# Shaping a nanobody against an NmrA-like protein

Our target is an NmrA-like domain-containing protein from Paenibacillus: MSIVISGANGELIIYPGDWKFNTVTRHDLALGIAAVLSEPDGHRNKTYELTAPHPWSFDELAIIMSEFAGKPISIRQDPQIQNWIYGYLNKIDTSSTSDDLERLIGGPITTLKDSVLPFINM

The binder is a nanobody, which starts as: QVQLVESGGGLVQAGASLRLSCAASGSTSDSDPRAFGWYRQAPGKQRELVAAIEVGTGFINYADSVKGRFTISRDRAKNMVYLQMNSLKPEDTAVYYCNFSVIEFPFDFESWGQGTQVTVSS

Predicted complex (target, then binder):
């Protein structure tokens, strides 16, 4: 397992940029979809943005990873990073957010910390 | 749990063409985005991305050094990924690796093939 950033020796290595992300867990997306399907007449002809309500950053991820690792993890920017995802991310809107998903679910989405927990066992 | 097997490498003269093939087998994750990729590594150098194709959308990403000369393609029915390499240069000499990437953002779960040697003589 690797992060969409390269990581080693207390660093998260990312492509340069002030990256912000609007992503949520698959579980939270499924809860939002289930809410729509349970009351279809109430959602007819509506469009929802199923995003986190606030954007998150690699800095926030590094703090969370440091807590799990029990040691400091810093971010290093490297324009030579070799991961295909950055070509993809540069072509999409990663940062626009909406309260729609939390309204559909009737509560908060999974925190960034809890969303990464299943993947921390290395 | 995807197994990847590359073939099609060899020794050629500068200006020649080669086509690399990657046979994929096994179960794939349902997570999106997912991409097949070709990476290469010359002796003493970092592994670098050559080309990637995202499975769902067909989005393609090329390294600048190969644009216009290399073409990635996919045969869904045969579960094959190809790299057509035209106008080969000595600088293209490397071991070429097939990669399958499943993004559970911010995590990247990768499978790698064994590699196939491409040698371009002047």
């Amino acid at each position: 397992m690797s992060i969409v950033i390269s990581g080693a020796n207390g660093e998260l290595i990312i492509y340069p940029g002030d990256w912000k992300f609007n992503t949520v867990t698959r579980h939270d997306l499924a809860l939002g979809i289930a809410a729509v399907l349970s009351e279809p007449d109430g959602h007819r002809n509506k469009t929802y943005e199923l995003t986190a309500p606030h954007p998150w950053s690699f800095d926030e991820l590094a703090i969370i990873m440091s807590e799990f690792a029990g040691k400091p993890i810093s971010i290093r920017q490297d324009p030579q990073i070799q991961n295909w995802i950055y070509g993809y991310l540069n072509k999409i809107d990663t940062s626009s957010t909406s309260d729609d998903l939390e309204r559909l679910i009737g509560g908060p989405i999974t925190t960034l910390k809890d969303s990464v927990l299943p993947f921390i066992n290395m | 749990q995807v197994q990847l097997v590359e073939s099609g490498g060899g020794l050629v003269q500068a200006g020649a063409s080669l086509r690399l093939s990657c046979a994929a087998s096994g179960s794939t994750s349902d997570s999106d985005p997912r991409a097949f990729g070709w990476y290469r590594q010359a002796p003493g150098k970092q592994r670098e991305l050559v080309a990637a194709i995202e499975v769902g959308t067909g989005f393609i990403n090329y390294a600048d050094s190969v644009k216009g000369r290399f073409t990635i393609s996919r045969d869904r029915a045969k579960n094959m990924v190809y790299l057509q390499m035209n106008s080969l240069k000595p600088e293209d000499t490397a071991v070429y690796y097939c990669n399958f990437s499943v993004i559970e953002f911010p995590f990247d779960f990768e499978s790698w093939g064994q590699g196939t040697q491409v040698t371009v003589s002047s």

Every structure here is a prediction, and the binding outcomes are computed from those modelled interfaces, not measured. Numbering is sequential along each chain, not by an antibody scheme.

Now the site. The target's helical Trp84 is surrounded by the binder's Pro33, Ala35, Leu49, Ala52, Glu54, Ser101 and Ile103. The binder's CDR3 loop also runs along the target's N-terminal residues and spreads its side chains over a largely hydrophobic surface. We compare each variant with the parent, the best design so far.

## 1. F59Y and F105I

Once F59Y and F105I are in the sequence, predicted affinity is far lower. In the parent, CDR2's Phe59 rests on the target's Gly87, Tyr88 and Lys91, while CDR3's Phe105 lies against its Val4, Phe21, Thr23 and Trp56. Isoleucine may fill that aromatic patch poorly, but the variant has no reliable pose, and we cannot separate the changes.

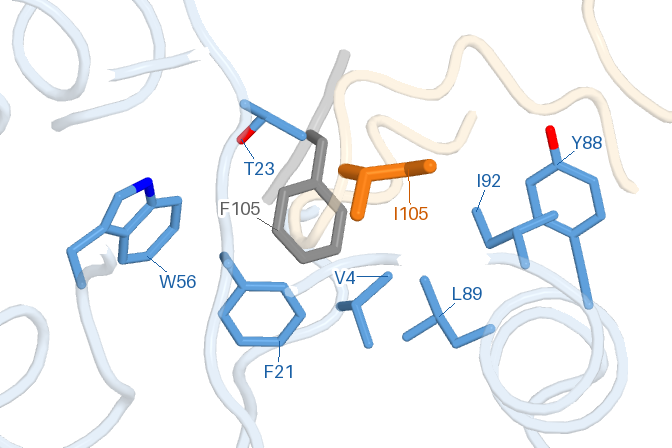
F105I beside target Phe21, Thr23 and Trp56, with the old side chain gray, the new one orange and the target's residues blue. Here and below, any dashes link polar atoms that lie close in one sampled model; the description keeps to bonds found in a majority of the models.

## 2. P106G and F109Y

If P106G and F109Y go ahead, the parent remains the better predicted binder by far. In CDR3, Pro106 touches the target's Trp56 and Leu61 and shares a backbone hydrogen bond with its Val4. Phe109 covers target Met1 and Phe119. No dependable pose emerges, perhaps because glycine removes both packing and loop stiffness, or because tyrosine brings a hydroxyl to nonpolar neighbors.

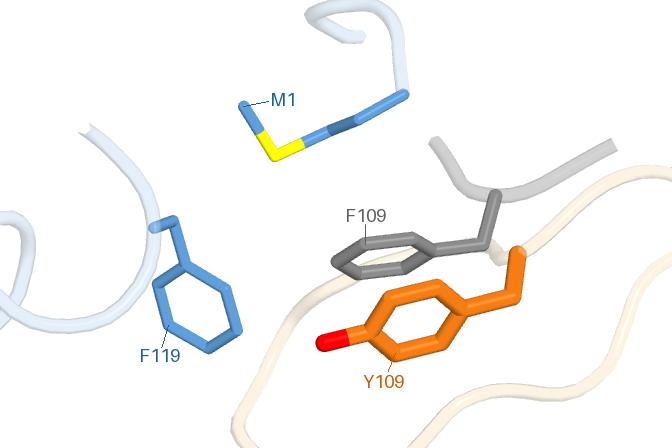
F109Y, laid onto the parent's pose, with target Met1 and Phe119.

## 3. P33N and F59Y

When P33N and F59Y are applied, modelled binding weakens sharply, leaving the pose uncertain. CDR1's Pro33 sits against the target's Trp84 and Tyr88, rings that polar asparagine may suit poorly. Tyr59 adds a hydroxyl to a ring that also meets target Tyr88, so either change could disturb this corner.

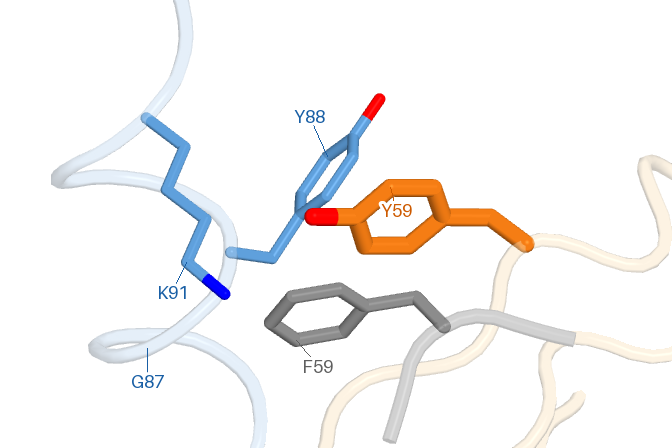
F59Y with target Gly87, Tyr88 and Lys91.

## 4. P33M and F105L

Predicted binding with P33M and F105L worsens. Here we have a pose to read. Met33 keeps the target's Tyr88 but loses its Trp84, and Leu105 keeps target Phe21 and Trp56 but loses Val4 and Thr23. Both side chains remain hydrophobic, so the likely cost is a looser fit, though we cannot say at which position.

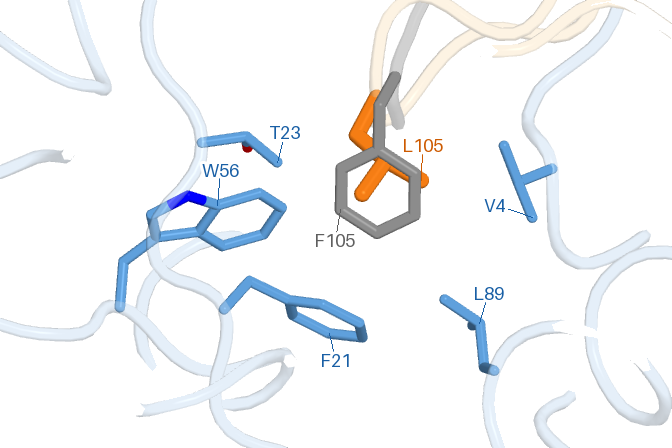
F105L with target Val4, Phe21, Thr23 and Trp56.

## 5. F107Y and E110Y

F107Y with E110Y yields a binder expected to grip far less firmly than the parent. CDR3's Phe107 nestles among the target's Met1, Ile3, Val116 and Phe119, an oily setting for a new hydroxyl. Tyr110 removes the carboxylate of Glu110, which hydrogen-bonds to target Ser2. With no trustworthy pose, both explanations remain guesses.

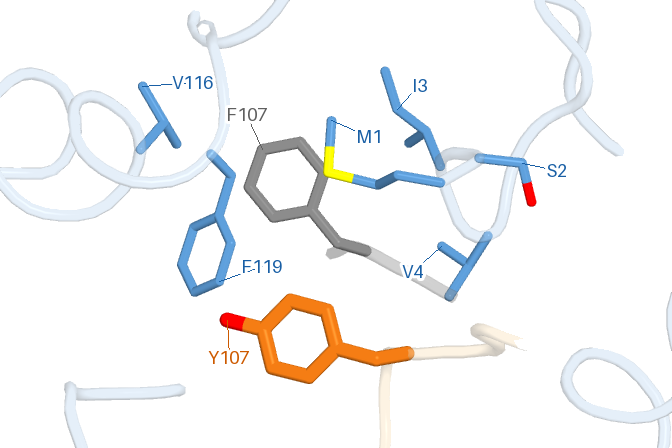
F107Y, laid onto the parent's pose, with target Met1, Ile3, Val116 and Phe119.

## 6. F59Y and F107K

With F59Y and F107K in place, computed affinity drops steeply, and the binder finds no convincing position. Lysine would bring a charge to the target's Val116 and Phe119, and burying an unpaired charge is generally costly. Tyr59 has now appeared in three much poorer variants, but never alone, so its own effect is unresolved.

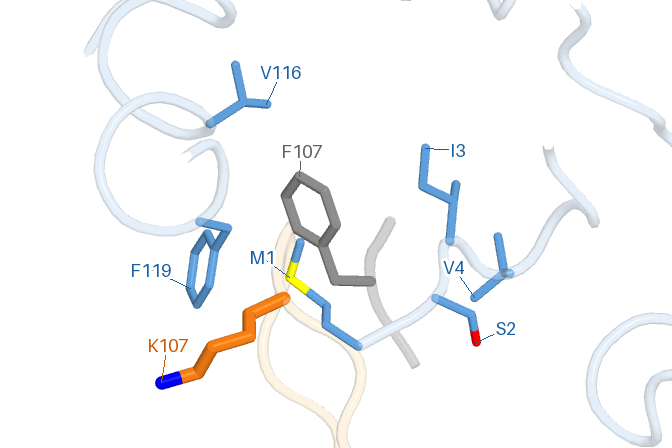
F107K, laid onto the parent's pose, with target Met1, Ile3, Val116 and Phe119.

## 7. I103L and F107I

If we make I103L and F107I, the parent is predicted to bind much better than the variant, whose placement is unclear. CDR3's Ile103 fits against the target's Val4, Trp84 and Ile85. Leucine moves its branch point, while Ile107 gives up the flat ring beside target Phe119. Neither adds polarity, which suggests that shape matters too.

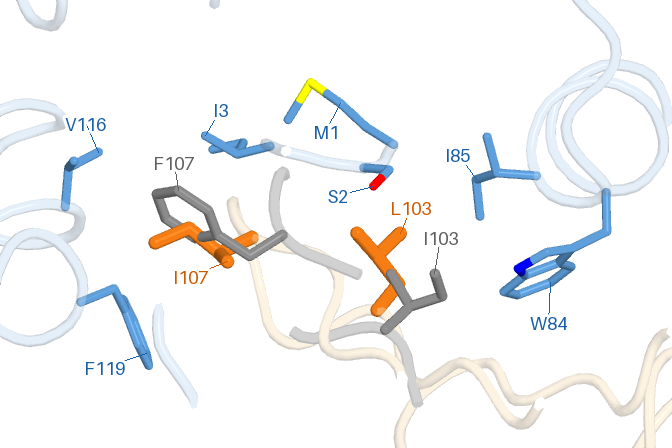
F107I and I103L with target Trp84, Ile85, Val116 and Phe119.

## 8. D30N and P33L

When D30N and P33L are applied, the modelled hold on the target strengthens. In CDR1, Asp30 only grazes the target's Arg26, and Asn30 makes no lasting contact. Leu33 keeps target Tyr88 but loses proline's contact with Trp84. So the contacts do not explain the gain. Replacing proline or removing a charge may help the loop settle. We carry both changes into the new parent.

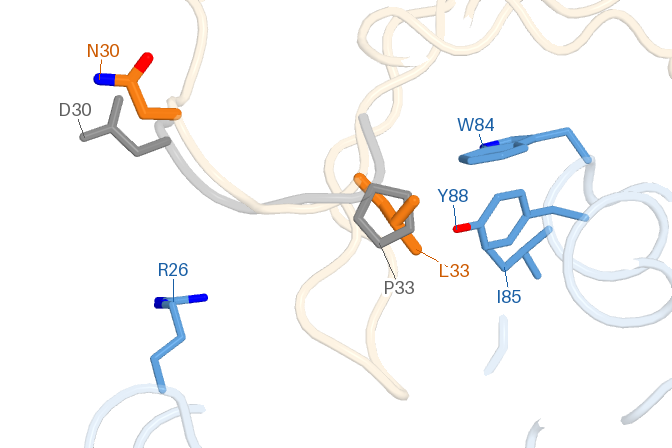
P33L and D30N with target Arg26, Trp84 and Tyr88.

## 9. D108L and E110T

Binding with D108L and E110T is predicted to worsen greatly, with no settled pose. CDR3's Asp108 pairs its backbone with the target's Ser2 and hydrogen-bonds to its Asn83, while Glu110 now just brushes Ser2. Leucine's side chain cannot hydrogen-bond, and threonine has less reach than glutamate. This polar edge may need its acidic partners.

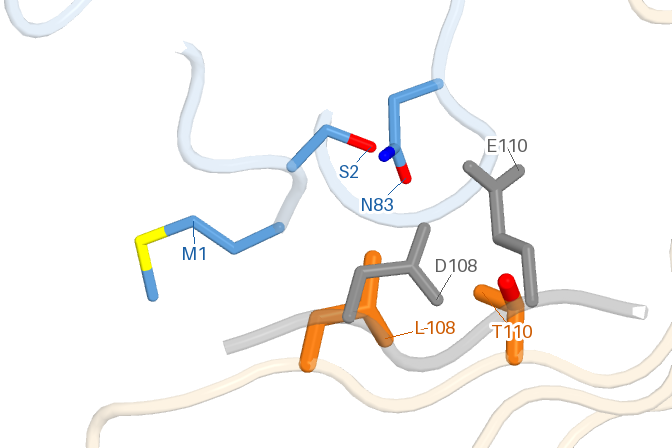
D108L and E110T with target Met1, Ser2 and Asn83.

## 10. P106I and F107L

P106I with F107L gives a binder modelled to hold on much less firmly. In this parent, Pro106 meets the target's Ile3, Trp56 and Leu61, and Phe107 meets its Met1, Val116 and Phe119. The variant cannot be placed reliably. Plausibly, two aliphatic side chains cannot reproduce the bend of proline and the broad face of phenylalanine.

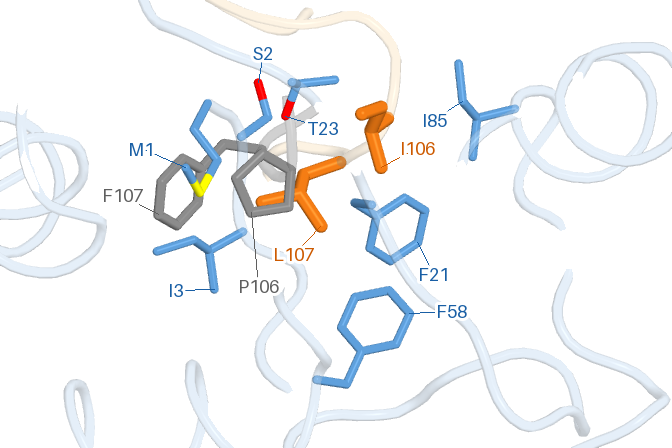
F107L and P106I with target residues including Met1, Ile3 and Phe21.

## 11. L33Y and P106W

Once L33Y and P106W are introduced, expected affinity is far lower and the pose is in doubt. Tyr33 puts a ring where leucine leans on the target's Tyr88, and Trp106 puts a large indole where compact proline meets target Trp56 and Leu61. Either could crowd its site, and tryptophan also lacks proline's backbone restraint.

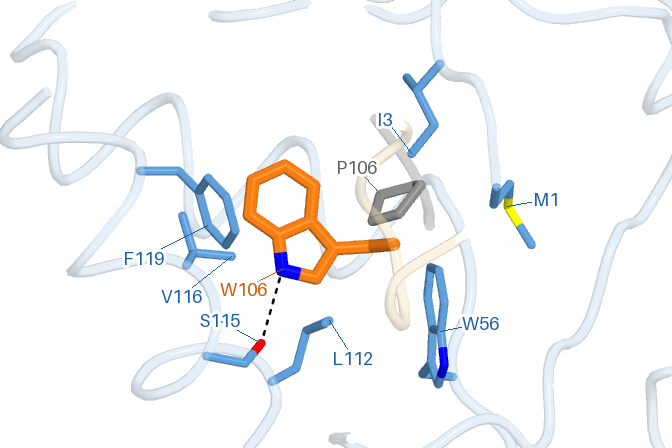
P106W with target Ile3, Trp56, Val116 and Phe119.

## 12. D32Q and A35I

If D32Q and A35I go in, the parent stays well ahead in predicted binding. In CDR1, Asp32 lightly touches the target's Arg26, and glutamine removes the charge that could attract it. Ala35 sits directly against target Trp84, where isoleucine may simply not fit. No credible pose is available to tell us which matters.

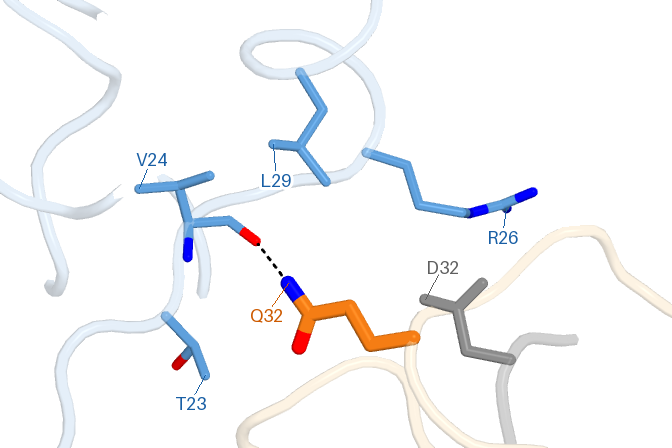
D32Q with target Thr23, Val24, Arg26 and Leu29.

## 13. R34H and F105L

When we apply R34H and F105L, computed binding weakens drastically, and the docking becomes unreliable. CDR1's Arg34 has only a glancing contact with the target's Trp84, so its contacts explain little. Leu105 again removes the ring lying on target Phe21 and Trp56. That fits a preference for an aromatic side chain, without isolating it.

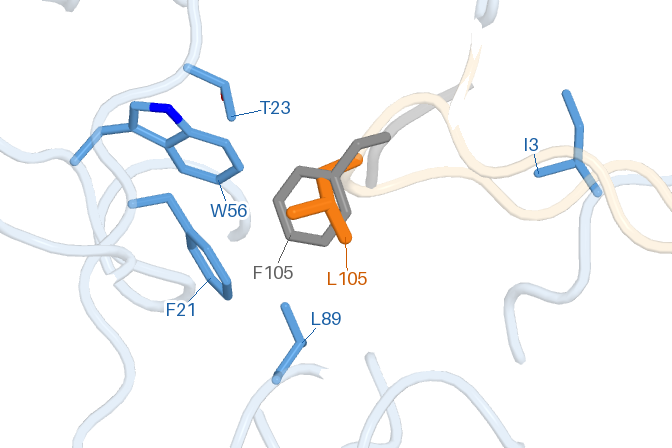
F105L with target Phe21, Thr23, Trp56 and Leu89.

## 14. S29F and S31G

Predicted binding with S29F and S31G improves greatly. Neither CDR1 serine has a stable target contact, Phe29 gains none, and Gly31 only skims the target's Arg26. But look next door: the binder's unchanged Asp32 now forms a salt bridge with that arginine. Glycine's flexibility may let the loop present the aspartate, though Phe29 could contribute too. Both changes pass into the new parent.

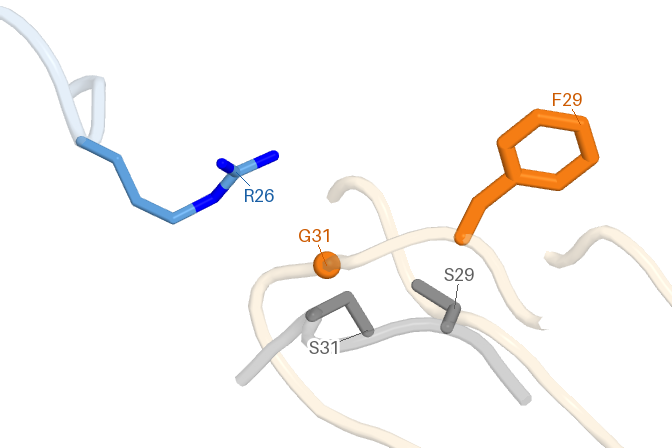
S31G and S29F with target Arg26.

## 15. F107W and D108K

F107W with D108K yields a binder predicted to grip far less firmly. Trp107 keeps the target's Val116 and Phe119 and adds its Ile3 and Met65, and the binder's Phe29 reaches target Met1. Lys108, however, loses Asp108's hydrogen bonds to target Ser2 and Asn83, instead lying against Val4 and pairing with its backbone. The extra bulk or the reversed charge may push CDR3 out of register, at a cost the added packing does not repay.

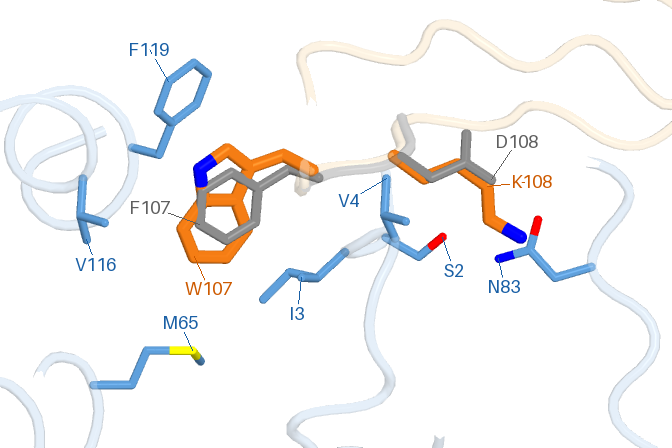
F107W and D108K with target Ser2, Ile3, Val4, Met65, Asn83, Val116 and Phe119.

## What this target wants

The best design is variant 14, carrying S29F, D30N, S31G and P33L, all in CDR1. It has a confidently modelled interface and is predicted to bind far better than the start.

Its sequence is: QVQLVESGGGLVQAGASLRLSCAASGSTFNGDLRAFGWYRQAPGKQRELVAAIEVGTGFINYADSVKGRFTISRDRAKNMVYLQMNSLKPEDTAVYYCNFSVIEFPFDFESWGQGTQVTVSS

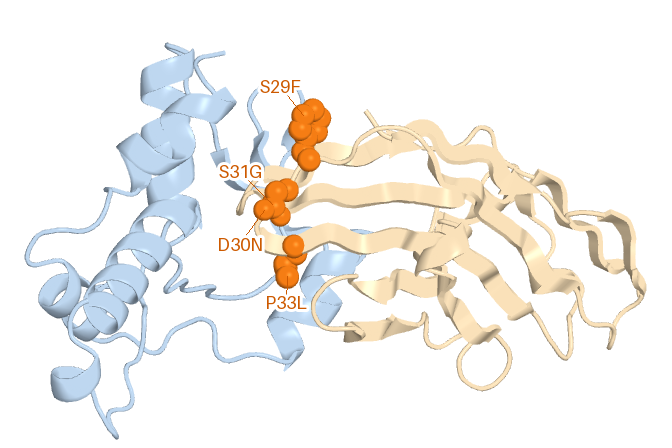
The final complex, target pale blue and binder pale orange, with side chains that differ from the start as orange spheres.

The predictions favor a close fit around the target's Trp84 and Tyr88. On the binder, that means small Ala35, branched Ile103, aromatic Phe59, a hydrogen bond from Ser101, and hydrophobic Leu33, which touches both target rings in the final model. The framework helps, with Tyr39, Glu48 and Leu49 meeting target Gln82.

In CDR3, they favor Phe105 and Pro106 at the target's Trp56, and Phe107 and Phe109 at its Phe119. The polar partners are acidic: Asp108 for target Ser2 and Asn83, Glu110 for Ser2, and Asp32 and Glu104 for salt bridges to target Arg26.

Because changes always come in pairs, the individual preferences are inferences. Still, the predictions argue against resizing CDR3's hydrophobic side chains, adding polarity to them, or removing the acids. They favor keeping that loop intact and adjusting CDR1, with Asp32 left in place to meet the target's arginine.